The target is dihydrofolate reductase from Thiomicrospira: MKLEQAIVITGAGQRIGLALAQHLLAQGDYPLVFTYRTRKPGVEALLDAGAVGFQVDFNQADAVASLMSRLTEQVGSMRALIHNASLWWPDSEPNALQKQFDVHVRAPYELNQACLPLLQACDGPNKDIISISDARVVQGHPAKIAYMATKAALENMTLSFAQAFAPAVKVNAIAPALLTFHPQDSAEYRQARFDRLLLPMEPGAEVLCQAVDYLLDSPYTTGTIMSLDGGSRLVGQRLDSNK

The starting binder is a nanobody, numbered sequentially along its chain: QVQLVESGGGLVQAGGSLRLSCAASGRTDSTKGMGWFRQAPGKEREIVGAIRFKHGITYYADSVRGRVTISRDYAQNTVYLQMNSLKPEDTAVYYCAAAEAYYYFLSGRGLDGFYWGQGTQVTVSS

The predicted pose of the binder on its target:
Amino acid sequence: MKLEQAIVITGAGQRIGLALAQHLLAQGDYPLVFTYRTRKPGVEALLDAGAVGFQVDFNQADAVASLMSRLTEQVGSMRALIHNASLWWPDSEPNALQKQFDVHVRAPYELNQACLPLLQACDGPNKDIISISDARVVQGHPAKIAYMATKAALENMTLSFAQAFAPAVKVNAIAPALLTFHPQDSAEYRQARFDRLLLPMEPGAEVLCQAVDYLLDSPYTTGTIMSLDGGSRLVGQRLDSNK
Amino acid sequence: QVQLVESGGGLVQAGGSLRLSCAASGRTDSTKGMGWFRQAPGKEREIVGAIRFKHGITYYADSVRGRVTISRDYAQNTVYLQMNSLKPEDTAVYYCAAAEAYYYFLSGRGLDGFYWGQGTQVTVSS
């Protein structure tokens, strides 16, 4: 028997993708399928917990076709497709734009189209595509030009696919700010980040998990880019009014 | 421990309808879904369908899709299988199953991880 009503998450071997995958597994509602580039301890944890994993490098031209050949052998229907695979390259690196385009734009575009029959085959009223973007897309960033451009493209594709796949599939994006600090981050760095939030906290991956749960359960949310940024984009407006 | 008791089996003519019931008792607070399997003579036990208790989301096997409906009575802790347009190939022993994780019904894990009822016979005559 193939997996039915599977949730597929790209790039779930570490960090927020791993936390999200573990959250969905712990709920016990849907079979979990994930992709990873590098076999890290988080990959082993998901496999031991009963998830099905595929090693994929989305910078390879045939990556999606190869993944779909293997995926369709094991998955009969898809509850949700979550585009979490992400890559940051400095603008100074050769092919930075193309490498980030491959991961943030080309792979989601190709996967959405290739997975539509599996999403349509899923029982129940709700089928979802959810993309993980970045809260700073609306502002841009001078040191992350290619990265932000490709995330902006991903957000626009979310709007277009929401229209194209309606009413069968809901299509949304979540745009988080920094959710967890690196263990090596200084107390001064952490405080500087808190000072730029309306809600000063380190929220952890849990807030992403809550947002995904909402989108999966909602029958009425499609075509949205949901900010999870503690209000950081608005802090300048608040400070200006006090000067 | 969960205990499951099926009822409602019997003999029916092709094209007819039948409703099976499965009453759950015991430690039902740890189960996240219930479903139905069937086993025809000389065949392996196969899934018919399942219902997830959270939000009532259902799954149906292709062989019965469009002809069966699974529903739940939360007050009586009972799950129903409504079968319509019955065919002779639907003749089987029907087993109620419960699971602590709903995805067990969806994953091809075989028969492990379920609590089972004793089964009820359904016979469809031509």

Every structure and outcome here is a computer prediction, and none has been confirmed by experiment.

## K54H and Y102K

Do K54H and Y102K make the binder less sticky toward the target? Yes, far less sticky, by prediction. In the parent sequence, CDR3's Tyr102 rests on target Asp29 and shares a backbone hydrogen bond with target Gly28, while CDR2's Lys54 grazes target Asp29 and Asp217. The variant cannot be placed reliably, so neither substitution can be singled out. Both are dropped.

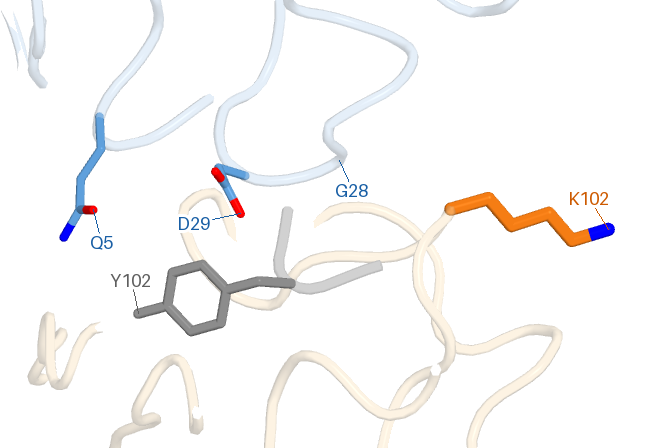
Y102K overlaid on the parent's pose near target Gly28 and Asp29, with the old side chain gray, the new one orange and target residues blue. The close-ups each come from a single predicted structure, whose polar contacts are dashed; a bond that most other predictions lack is treated as absent in the text.

## A101K and Y103A

Would A101K and Y103A help or hurt the interaction? They are predicted to help, and both join the parent sequence. Lys101 settles against target Gly28, which alanine hardly reaches. Ala103 loses tyrosine's packing there but keeps the backbone hydrogen bond and the contacts with target Tyr30 and Pro31. Binder Arg52 stops leaning on that tyrosine. Either substitution could supply the gain.

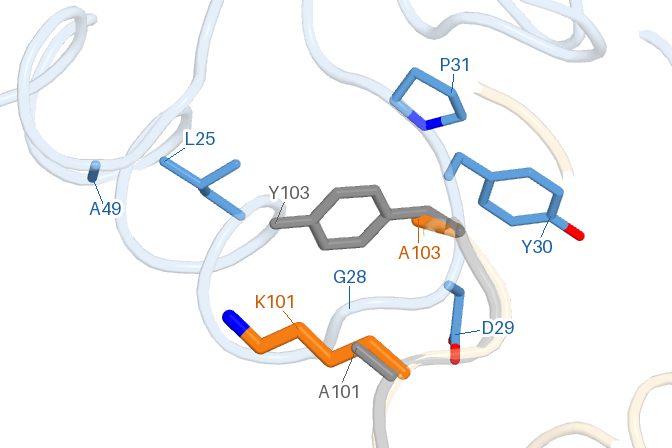
Y103A and A101K beside target Gly28, Tyr30 and Pro31.

## Y59L and F105V

Will the target be bound less tightly after Y59L and F105V? Yes, far less tightly in the model, which finds no convincing arrangement. The parent's Tyr59 lies against target Met1 and Glu4, and its Phe105 brushes that methionine. Losing these rings may leave the target's N-terminus poorly supported, and the parent keeps both.

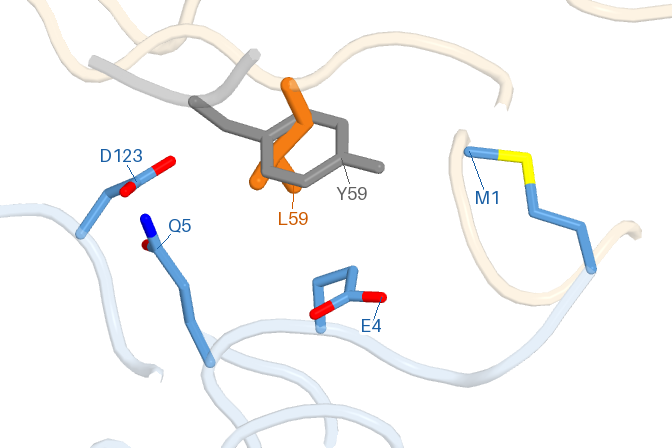
Y59L near target Met1, Glu4 and Gln5.

## A103T

With A103T, does the binder become less sticky? Yes, predicted binding falls sharply, with no dependable pose. Ala103, which stays, sits against target Tyr30 and Pro31 while bonding to the backbone of target Gly28. Threonine branches right beside the main chain, which may disturb that pairing.

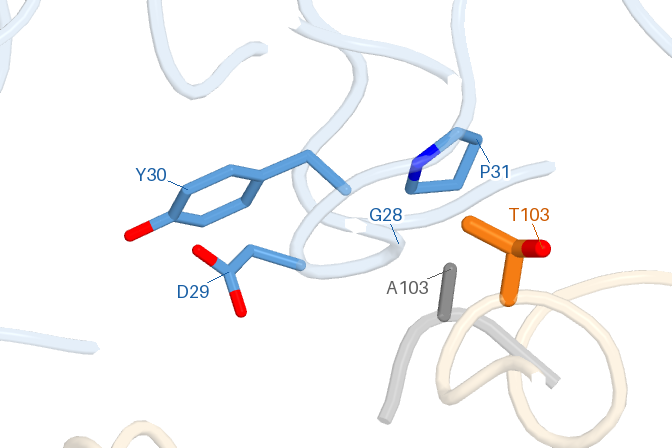
A103T beside target Gly28, Tyr30 and Pro31.

## A103Q

Would A103Q help or hurt? It hurts badly in the prediction, leaving no credible complex, so alanine remains. Size alone cannot explain this, since the starting tyrosine fits. Glutamine's polar amide may be a poor partner for the rings of target Tyr30 and Pro31.

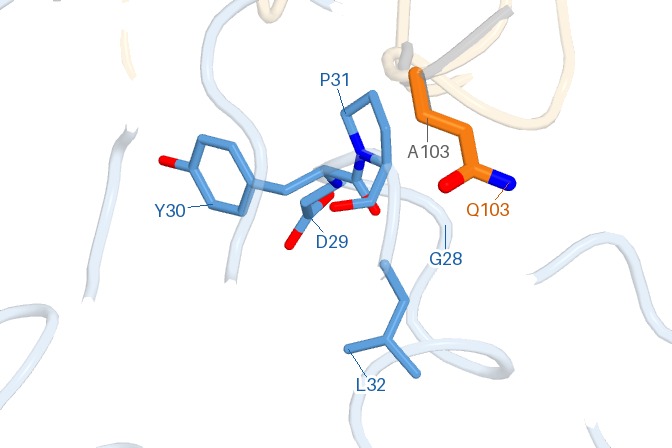
A103Q alongside target residues Gly28 through Leu32.

## K101S and S107V

Will the target be held less tightly after K101S and S107V? Yes, the computed hold is weaker, and neither is kept. Ser101 replaces lysine's packing on target Gly28 with a hydrogen bond to its backbone. Val107 nestles against target Leu3 and Pro31, where serine makes only slight contact, and binder Arg52 regains its packing against target Tyr30. These added contacts do not explain the decline.

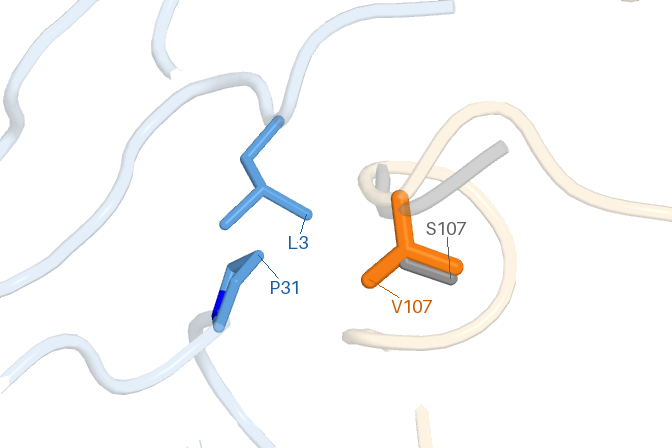
S107V beside target Leu3 and Pro31.

## L106F

Does L106F make the binder less sticky? Yes, it is expected to be much less sticky. The parent's Leu106 pairs backbones with target Glu4 and fits against Glu4, Gln5 and Pro31. Phenylalanine yields no trustworthy pose, perhaps because its rigid ring is too bulky there. Leucine stays.

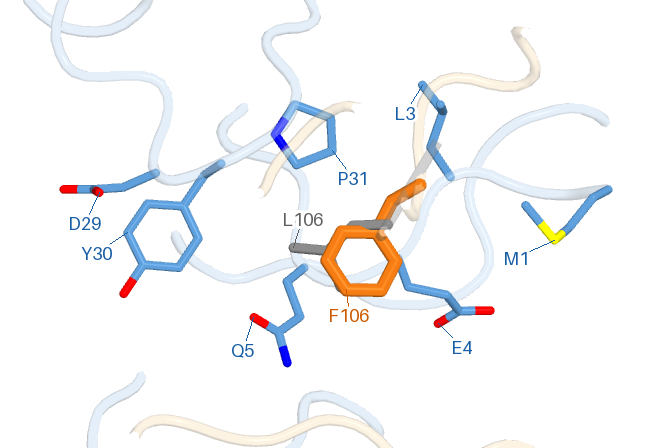
L106F among target Glu4, Gln5 and Pro31.

## I57S

Would I57S help or hurt the interaction? It helps greatly in the model and enters the parent sequence. Ile57, in CDR2, only skims target Gln5 and Tyr30, and serine makes no lasting contact. No new interaction at this position accounts for the gain, though a small polar residue may sit more comfortably at the interface's edge.

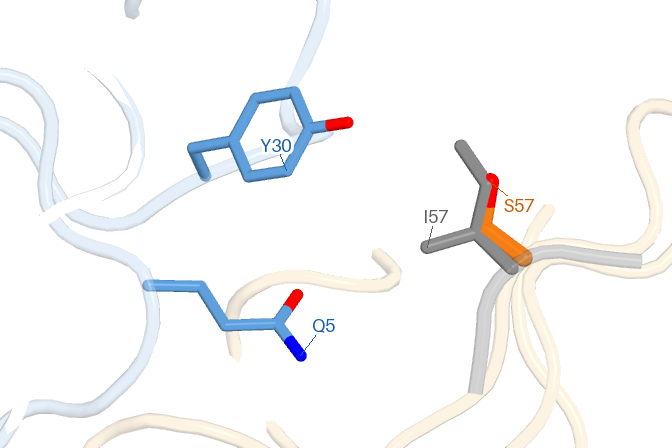
I57S near target Gln5 and Tyr30.

## G56D and Y102P

Will the target be bound less tightly after G56D and Y102P? No, more tightly, by prediction, and both carry forward. Binder position 56 has no stable target contact before or after. Pro102 gives up tyrosine's backbone bond to target Gly28 and only grazes that residue and Asp29.

The benefit may come from rearrangement nearby. Binder Arg52 now hydrogen-bonds to target Gln5 and rests on target Tyr30, while binder Lys54 takes over its salt bridge with target Asp29. Binder Lys32, meanwhile, loses a hydrogen bond to the backbone of target Gln27.

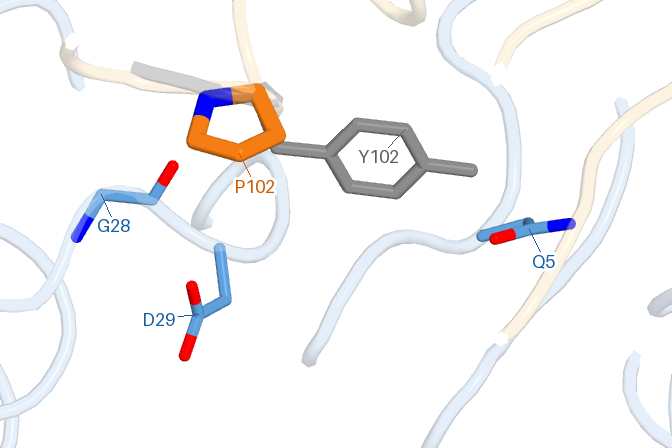
Y102P near target Gln5, Gly28 and Asp29.

## H55D and F114L

With H55D and F114L, does the binder become less sticky? No, it is modelled as stickier, and the parent adopts both. His55 touches and hydrogen-bonds to target Asp217, whereas Asp55 merely brushes target Tyr30. Binder position 114 makes no steady contact either way, while binder Pro102 settles onto target Asp29. The contacts leave the gain largely unexplained.

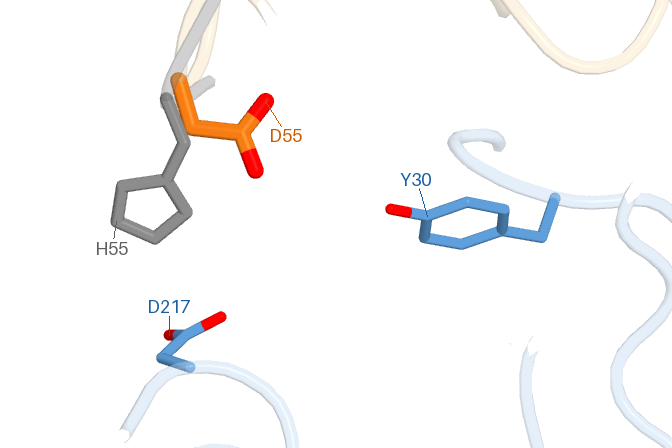
H55D with target Tyr30 and Asp217.

## L106I and G108L

Would L106I and G108L help or hurt? They hurt predicted binding severely, and both are discarded. Ile106 keeps leucine's contacts and adds target Gln5, while Leu108 scarcely touches target Met1 and Leu3. Elsewhere, binder Ile47 and Tyr59 lose their packing on target Met1, as does binder Pro102 on target Asp29. The damage may therefore be indirect.

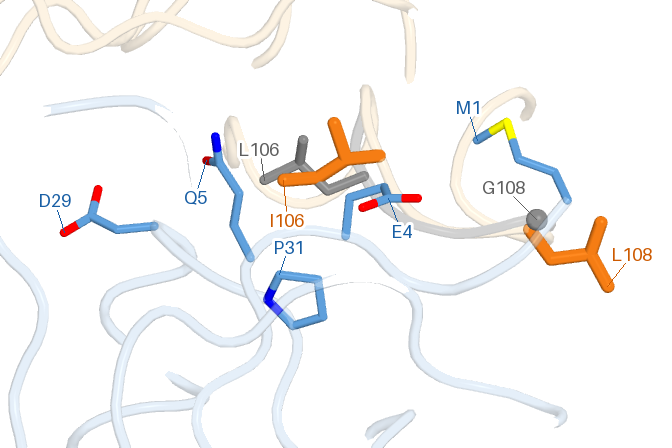
L106I and G108L near target Met1, Glu4, Gln5 and Pro31.

## P102H and A103V

Will the target be held less tightly after P102H and A103V? Yes, far less tightly by prediction, with no reliable complex, so the parent stands. Its Pro102 and Ala103 cover target Asp29, Tyr30 and Pro31. Valine branches like threonine and may pose the same problem at 103, although histidine could also be responsible.

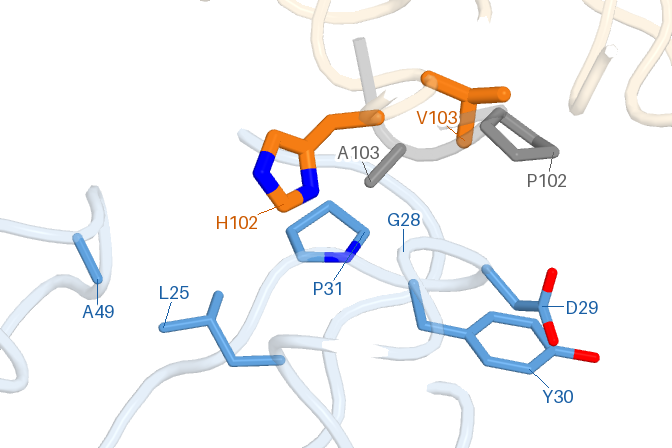
A103V and P102H alongside target residues Gly28 through Pro31.

## F105Y and S107I

Do F105Y and S107I make the binder less sticky? Yes, computed binding drops steeply, and neither is retained. The parent's Phe105 and Ser107 lightly touch target Met1, with the serine also near target Leu3. Extra bulk might crowd this stretch of CDR3, but the variant's placement is too uncertain to tell.

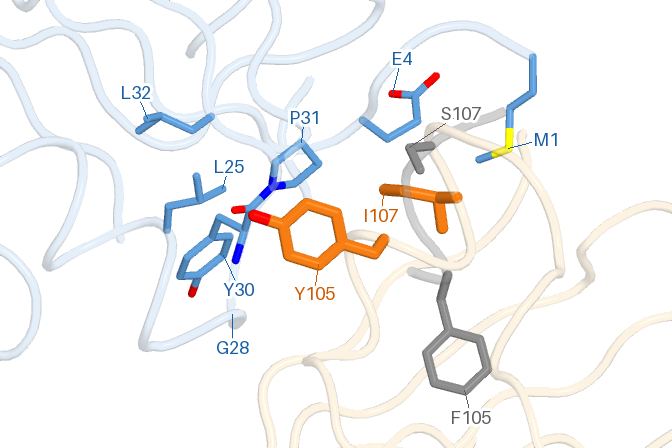
F105Y and S107I overlaid on the parent's pose near target Met1, Glu4 and Pro31.

## G108R

Would G108R help or hurt? Neither, really: predicted binding is about the same, so glycine stays. Both residues make only glancing contact with target Met1, and arginine gains no salt bridge. Binder Tyr59 loses its packing on that methionine at no evident cost.

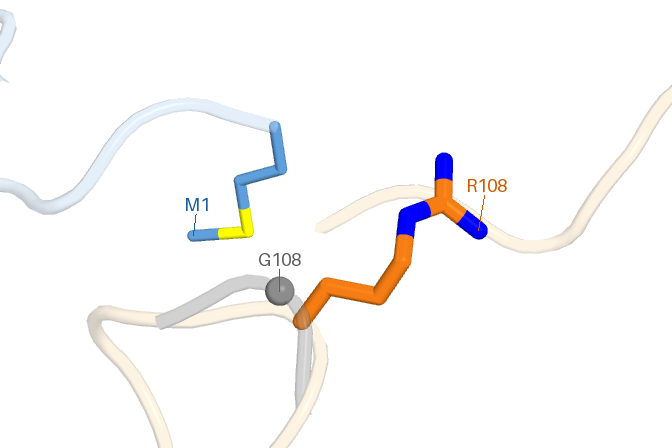
G108R beside target Met1.

## What this target wants

The best design carries H55D, G56D, I57S, A101K, Y102P, Y103A and F114L, with a confident modelled interface and far better predicted binding than the start: QVQLVESGGGLVQAGGSLRLSCAASGRTDSTKGMGWFRQAPGKEREIVGAIRFKDDSTYYADSVRGRVTISRDYAQNTVYLQMNSLKPEDTAVYYCAAAEKPAYFLSGRGLDGLYWGQGTQVTVSS

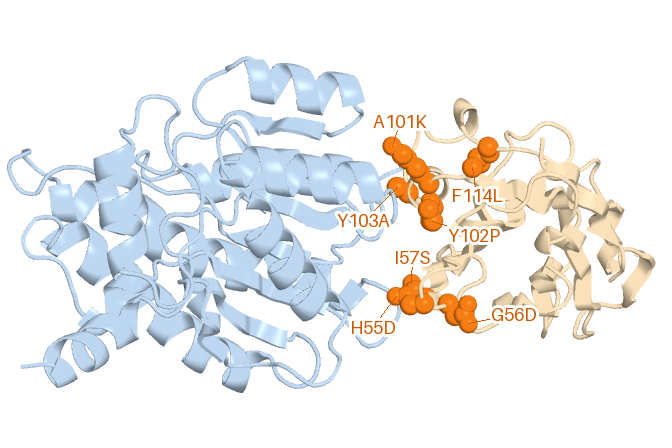
The final complex, with the target pale blue, the binder pale orange and side chains that differ from the start as orange spheres.

The predictions favor a CDR3 that pairs backbones with two target loops, through Ala103 to target Gly28 and Leu106 to target Glu4. Alanine and leucine suit these spots, both lying against target Pro31. Binder Lys101 and Pro102 add packing, though neither is tested alone.

Around them, the favored binder holds target Met1 with hydrophobic Ile47 and aromatic Tyr59. Its Arg52 hydrogen-bonds to target Gln5, and its positive side chains meet target acids: Lys54 with Asp29 and Asp217, and Arg65 with Asp123. Small, polar serine at binder position 57 gives the only gain traceable to a single substitution.

The predictions disfavor threonine or glutamine at binder position 103 and phenylalanine at 106. Paired substitutions also suggest caution with valine at 103, larger side chains at 107, and replacing Tyr59 or Phe105. Extra contacts alone do not promise better predicted binding.